# Shaping a nanobody against a VOC domain protein

The target is a VOC domain-containing protein, possibly a single domain of it.

Target sequence: MKKIDHIGIAVKDIKVSNALFEKLLGIQPYKQEEVGSEDVLTSFFKTDTTKIELLAATNENSVIAKFLEKKGEGIHHIAFEVDNIEEEIKRLQNNGFEVLNEIPKKGADNKLVVFLHPKSTNGVLIELCQSIK

Starting nanobody: ELQLVESGGGLVQAGGSLTVSCAASGFTFDNYDMGWSRQAPGKERELVAAIFEDGDTLYADTVKGRFTISRDNAKNTLYLQMNSLKPEDTAMYYCAKQYNEGFYSRVYWGQGTQVTVSG

Predicted complex (target, then binder):
Amino acid sequence: MKKIDHIGIAVKDIKVSNALFEKLLGIQPYKQEEVGSEDVLTSFFKTDTTKIELLAATNENSVIAKFLEKKGEGIHHIAFEVDNIEEEIKRLQNNGFEVLNEIPKKGADNKLVVFLHPKSTNGVLIELCQSIK
Amino acid sequence: ELQLVESGGGLVQAGGSLTVSCAASGFTFDNYDMGWSRQAPGKERELVAAIFEDGDTLYADTVKGRFTISRDNAKNTLYLQMNSLKPEDTAMYYCAKQYNEGFYSRVYWGQGTQVTVSG
Repeated sequence: MKKIDHIGIAVKDIKVSNALFEKLLGIQPYKQEEVGSEDVLTSFFKTDTTKIELLAATNENSVIAKFLEKKGEGIHHIAFEVDNIEEEIKRLQNNGFEVLNEIPKKGADNKLVVFLHPKSTNGVLIELCQSIK
Repeated sequence: ELQLVESGGGLVQAGGSLTVSCAASGFTFDNYDMGWSRQAPGKERELVAAIFEDGDTLYADTVKGRFTISRDNAKNTLYLQMNSLKPEDTAMYYCAKQYNEGFYSRVYWGQGTQVTVSG
């Protein structure tokens, strides 16, 4: 487990929240990307070594829409950079963490991603991410 | 109805080769990421190889250079070619289909095919 790669924040309105986080961080988002497989629009802000990702639903079936309905706006997940996602999966399973997807999937920002079940991590959705080349 | 049926397992000597297959039905095969996982007695299931919808592949470090994953979309069949087999490769091998359910993924597993490598 290396550094925190990003923190994902669920928001209702990407334009409103982009403006808010531009003021907060003193920078503009450097990229916006739609993850069609998850029905999520993501805005990316890069601080020094870590990113803030604002996550908005593109439709009512998105997991972000469901999160917003149940919990409102707020931190959705914390992602850690890993060098070898397969080895980290094994290490975490051996330490009693519940890995949600044993086969990594392609996520936003050209990453392979795996999630841990929040029940084993104090209710926090944890992502592991590895850069694709 | 979605089905994943593995076949081709068996007993093989160390250093030998074996191909296992997974016949898939009940979904549009070429639209999904697919993979192989294995479980040895007393161990957790571990990823062996994955092949993504776009054709990119991912291998566990323990099998890189020895195993090759491939898919034949015309036959709806996933393959795992295993070369230079070691006793440590002994396991039940499971075919897997992955699909998104938001940020969570679900993985459908087949029943598995046993590979036993005698040393």

Numbering runs sequentially along each chain, not by an antibody scheme. The starting site centres on target residues L100 to K106, where hydrophobic side chains lie among charged ones. All structures, and all effects on binding, are computed rather than measured.

## 1. F29K/V107L

Binder F29, in CDR1, has no steady target contact, and V107, in CDR3, only grazes target I103. What does F29K/V107L do?

Prediction: The pair is predicted to stabilize the complex, and this design becomes the current lead. L107 packs against target E102, while K29 finds no lasting partner. Leucine's longer reach may help, but the two effects cannot be separated.

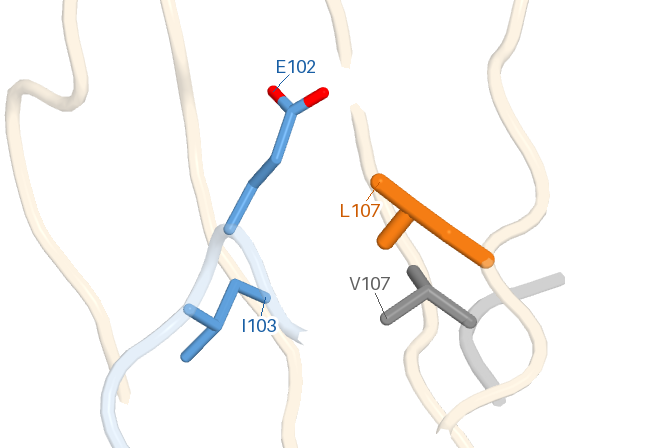
V107L beside target E102 and I103, with the old side chain gray, the new one orange and target residues blue. Dashes in these pictures mark polar contacts in a single prediction; some don't hold up in repeat predictions, and the text doesn't count them.

## 2. D30N

Binder D30, in CDR1, makes no persistent contact with the target. Does removing its charge with D30N matter?

Prediction: Computed stability hardly moves, and the current lead stays. N30 is equally unengaged, which probably explains the indifference.

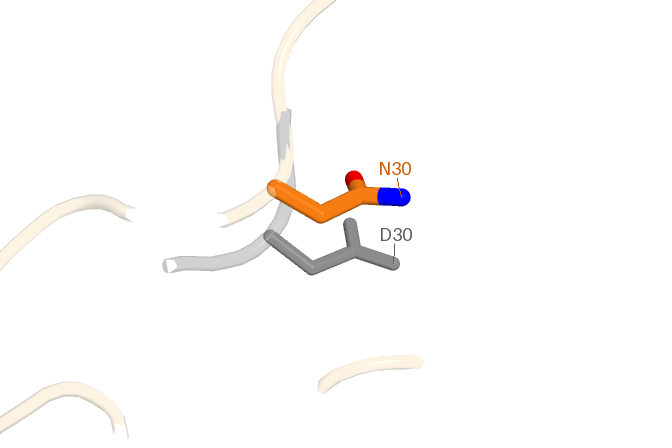
D30N, with no target residue near enough to draw.

## 3. E53W

Binder E53, in CDR2, also lacks a steady partner. What happens with E53W?

Prediction: This replacement is predicted to stabilize the complex greatly and is carried forward. The binder shifts, and W53 lies against target V35, G36 and S37 while hydrogen bonding to the target K106 backbone. Binder K29 gains a salt bridge to target D39, though some framework contacts go. Tryptophan plausibly fits because it combines a broad ring with a hydrogen bond donor.

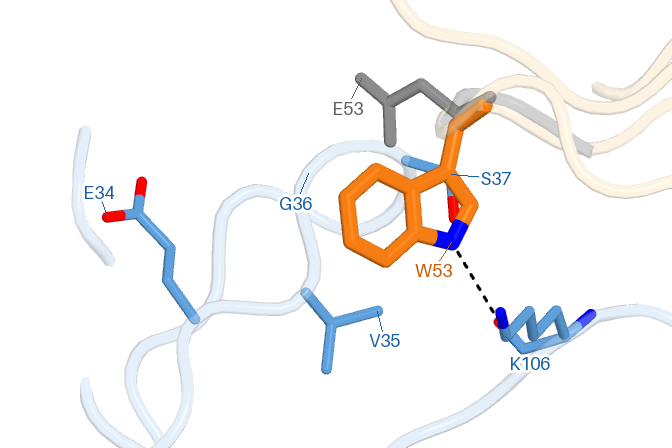
E53W near target V35, G36, S37 and K106, with the old binder laid onto the new pose.

## 4. F52Y/W53T

In CDR2, binder F52 rests against target K105, K106 and L112, and W53 covers target V35 to S37. How does F52Y/W53T fare?

Prediction: Strong destabilization is predicted, so neither replacement is kept. In a shifted pose, Y52 hydrogen bonds to the target P104 backbone but leaves K105 and L112, and T53 holds no steady contact. Either change could be responsible.

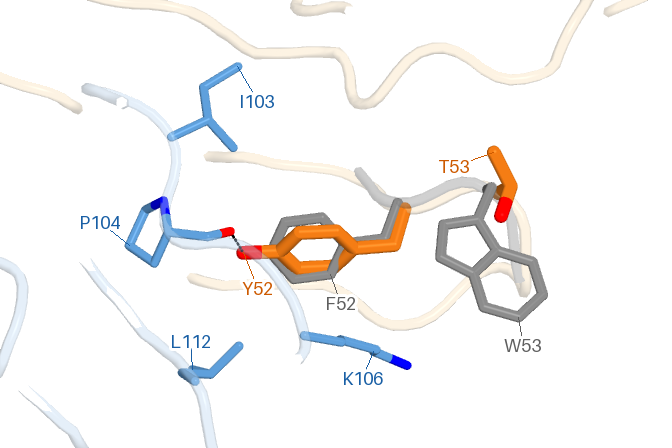
F52Y/W53T near target I103, P104, K106 and L112, with the old binder overlaid on the new pose.

## 5. L107I

Binder L107 now packs against target N101 and I103 and shares a backbone hydrogen bond with target L100. What follows from its isomer, in L107I?

Prediction: The swap is predicted to destabilize the complex sharply, and leucine stays. I107 only brushes target E102 and I103, the backbone bond disappears, and the binder moves. Branching next to the backbone, which the original valine shares, may hinder a close fit.

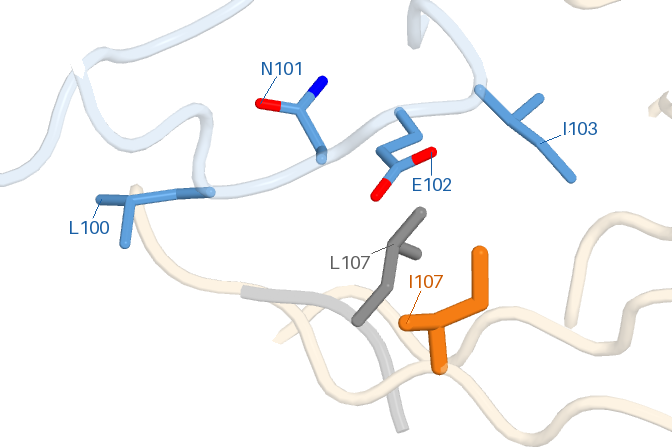
L107I beside target L100, N101, E102 and I103.

## 6. S105R

Binder S105, in CDR3, hydrogen bonds to target K105. What does the long, positive side chain of S105R bring?

Prediction: It is predicted to destabilize the complex severely and is dropped. R105 forms salt bridges with target E38 and D39, yet the bond to target K105 goes, binder N100 leaves target V63, and binder Y104 leaves target H117. The new charge pairs apparently cannot repay the disturbance to the loop.

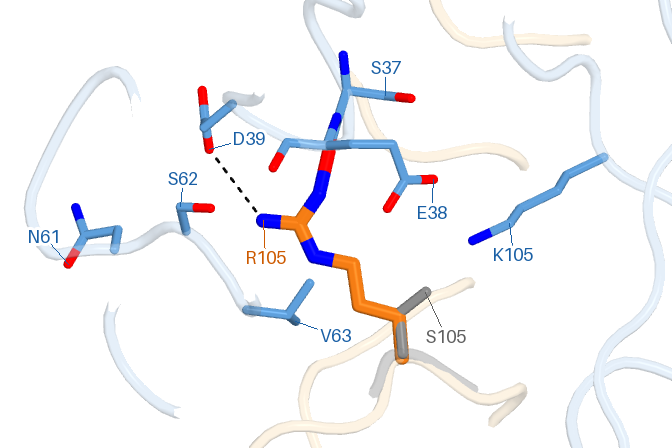
S105R among target S37, E38, D39, V63 and K105.

## 7. F52Q

Return to binder F52, whose ring meets target K105, K106 and L112. How does the polar replacement F52Q compare?

Prediction: A far less stable complex is expected, so F52 remains. Q52 bonds to the target P104 backbone and still touches K106, but the pose changes and binder W53 loses target V35 and G36. A nonpolar ring seems better suited to leucine and the hydrocarbon stems of lysines.

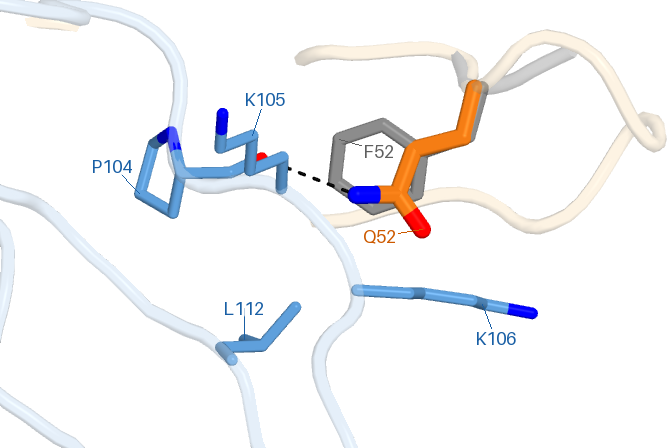
F52Q near target P104, K105, K106 and L112, with the old binder laid onto the new pose.

## 8. W53F

Binder W53 contacts target V35 to S37 and the K106 backbone. What about a different aromatic, W53F?

Prediction: This design is predicted to destabilize the complex markedly and is set aside. F53 makes no sustained contact, and the binder repositions. Aromatic character alone appears insufficient: phenylalanine is smaller and lacks tryptophan's ring NH.

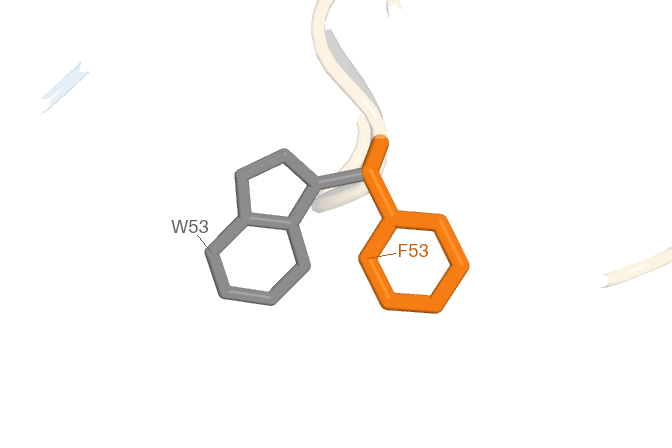
W53F, with the old binder overlaid on the new pose and no target residue close enough to draw.

## 9. D33W

Binder D33, in CDR1, hydrogen bonds to the target K106 backbone. What comes of D33W?

Prediction: The modelled complex is greatly destabilized, and D33 stays. W33 packs against target I103 and K105 and bonds to the P104 backbone instead. Losing the original bond, or accommodating so much bulk, may cost more than the added packing returns.

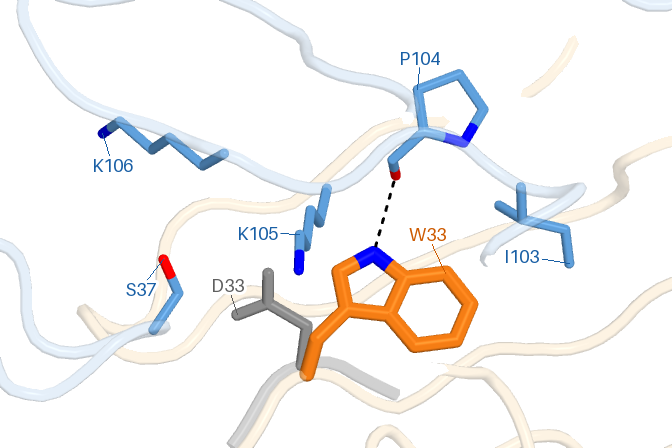
D33W near target I103, P104, K105 and K106.

## 10. S105A

Binder S105 has its hydrogen bond to target K105. What if S105A removes the hydroxyl?

Prediction: This is predicted to destabilize the complex substantially, so serine is retained. A105 touches target N101 in an altered pose, and binder F52 loses target K105. Since arginine also fares poorly, the position seems to need a small hydrogen bonding side chain.

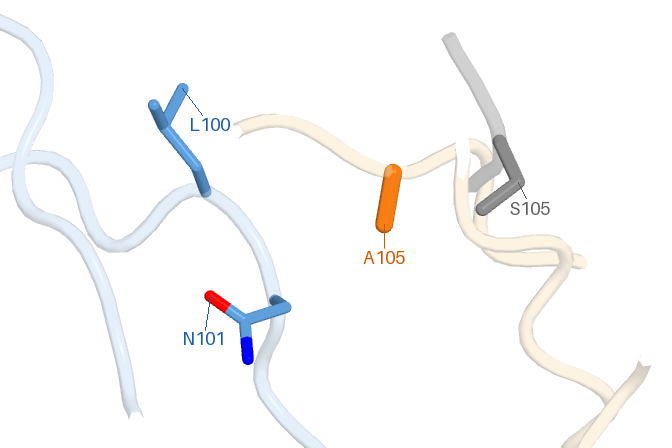
S105A beside target L100 and N101.

## 11. W53T

Binder W53 links target V35 to S37 with the K106 backbone. What does W53T do alone, with F52 intact?

Prediction: A large loss of stability is predicted, and the current lead stands. T53 has no steady partner, the pose shifts, and binder K29 parts from target D39. This replacement could therefore account for design 4, although the separate effect of F52Y remains unknown.

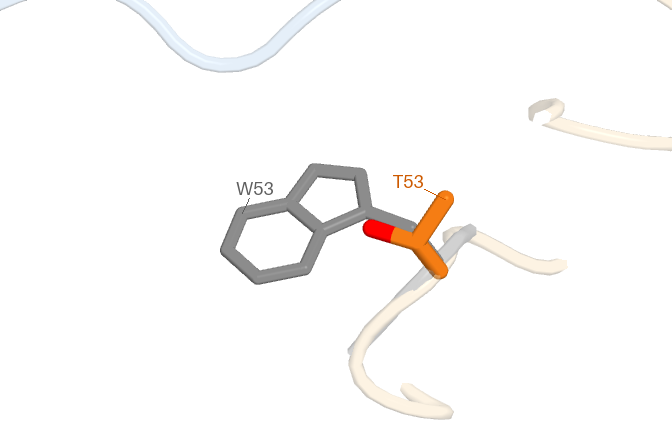
W53T, with the old binder laid onto the new pose and no target residue within drawing range.

## 12. F103D

In the current lead, CDR3 residue F103 lies against target K66, F67, K70 and K71. How is F103D received?

Prediction: It is predicted to stabilize the complex and joins the current lead. D103 still packs against target K66 and F67 and forms a salt bridge with K70. An acid complements this lysine-rich helix, but the gain may simply come from removing the bulky ring.

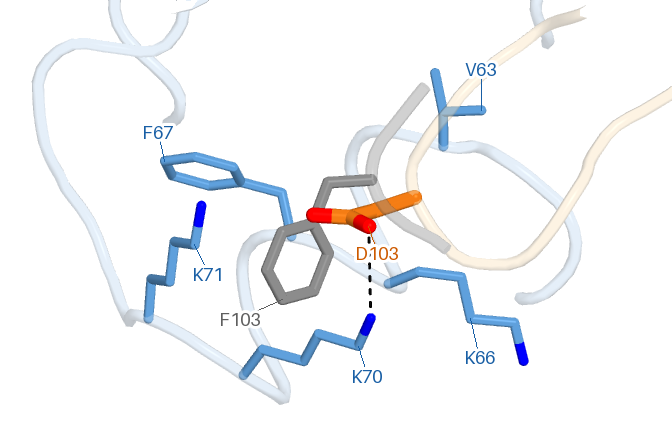
F103D facing target K66, F67, K70 and K71.

## 13. D54S

Binder D54, in CDR2, packs against target K106 and forms a salt bridge with it. What is the effect of D54S?

Prediction: Stability is predicted to stay about level, and D54 is kept. S54 scarcely reaches the lysine. The bridge may be dispensable because binder D56 also pairs with target K106.

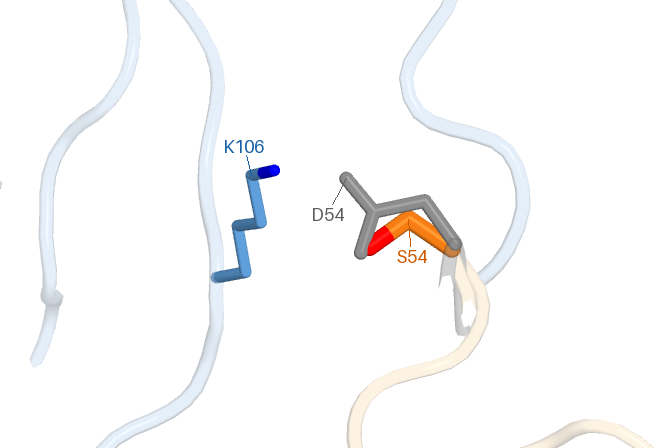
D54S beside target K106.

## 14. R106K

Binder R106, in CDR3, forms a salt bridge with target E98 and leans on L100. Does R106K change matters?

Prediction: No appreciable change in stability is expected, so arginine remains. The lysine keeps the packing on target L100 but loses the bridge, and binder Y104 loses target L125. Neither lost contact appears decisive.

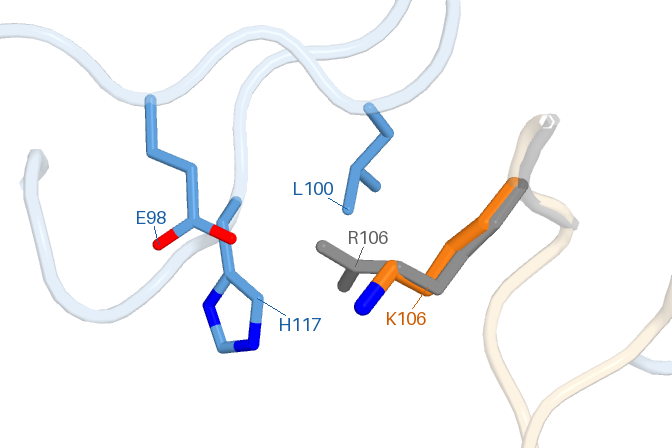
R106K near target E98, L100 and H117.

## 15. D103I

Binder D103 touches target K66 and F67 and pairs with K70. Where does the uncharged D103I leave things?

Prediction: It is predicted to preserve stability, and the current lead keeps D103. Isoleucine packs against target K66 and F67 without a salt bridge. This suggests that design 12 owes more to losing phenylalanine than to gaining charge.

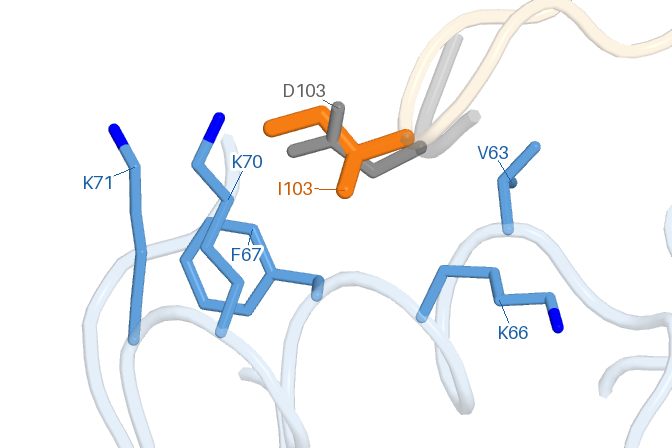
D103I facing target K66, F67, K70 and K71.

## What this target wants

The best design carries F29K/E53W/F103D/V107L and is predicted to form a far more stable complex than the start, with a confidently modelled interface.

Final sequence: ELQLVESGGGLVQAGGSLTVSCAASGFTKDNYDMGWSRQAPGKERELVAAIFWDGDTLYADTVKGRFTISRDNAKNTLYLQMNSLKPEDTAMYYCAKQYNEGDYSRLYWGQGTQVTVSG

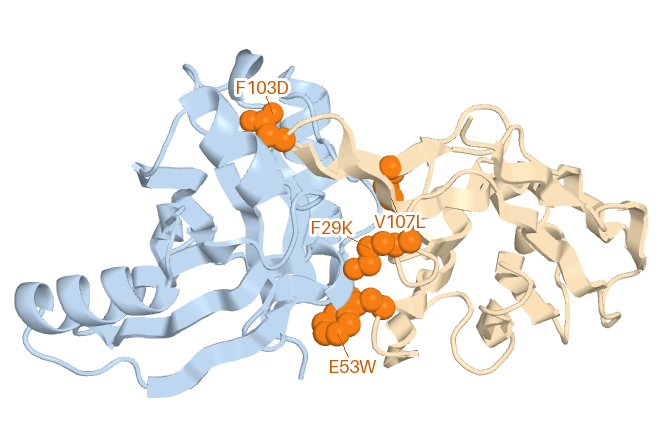
The final complex, with the target pale blue, the binder pale orange and the side chains of F29K/E53W/F103D/V107L as orange spheres.

The predictions favor tryptophan at binder position 53, spanning target V35 to S37 and the K106 backbone, beside a nonpolar phenylalanine at binder 52. They also favor compact hydrogen bonding residues at binder 33 and 105, aspartate and serine respectively, and leucine at 107. Binder K29 reaches target D39, though its own contribution is untested.

Elsewhere the binder has latitude: aspartate or isoleucine is preferred to phenylalanine at 103, and 30, 54 and 106 tolerate the replacements tried. The predictions argue against shrinking 53, making 52 polar, branching 107 near the backbone, removing the hydroxyl at 105, or adding bulk at 33 or 105, even when that bulk brings new contacts.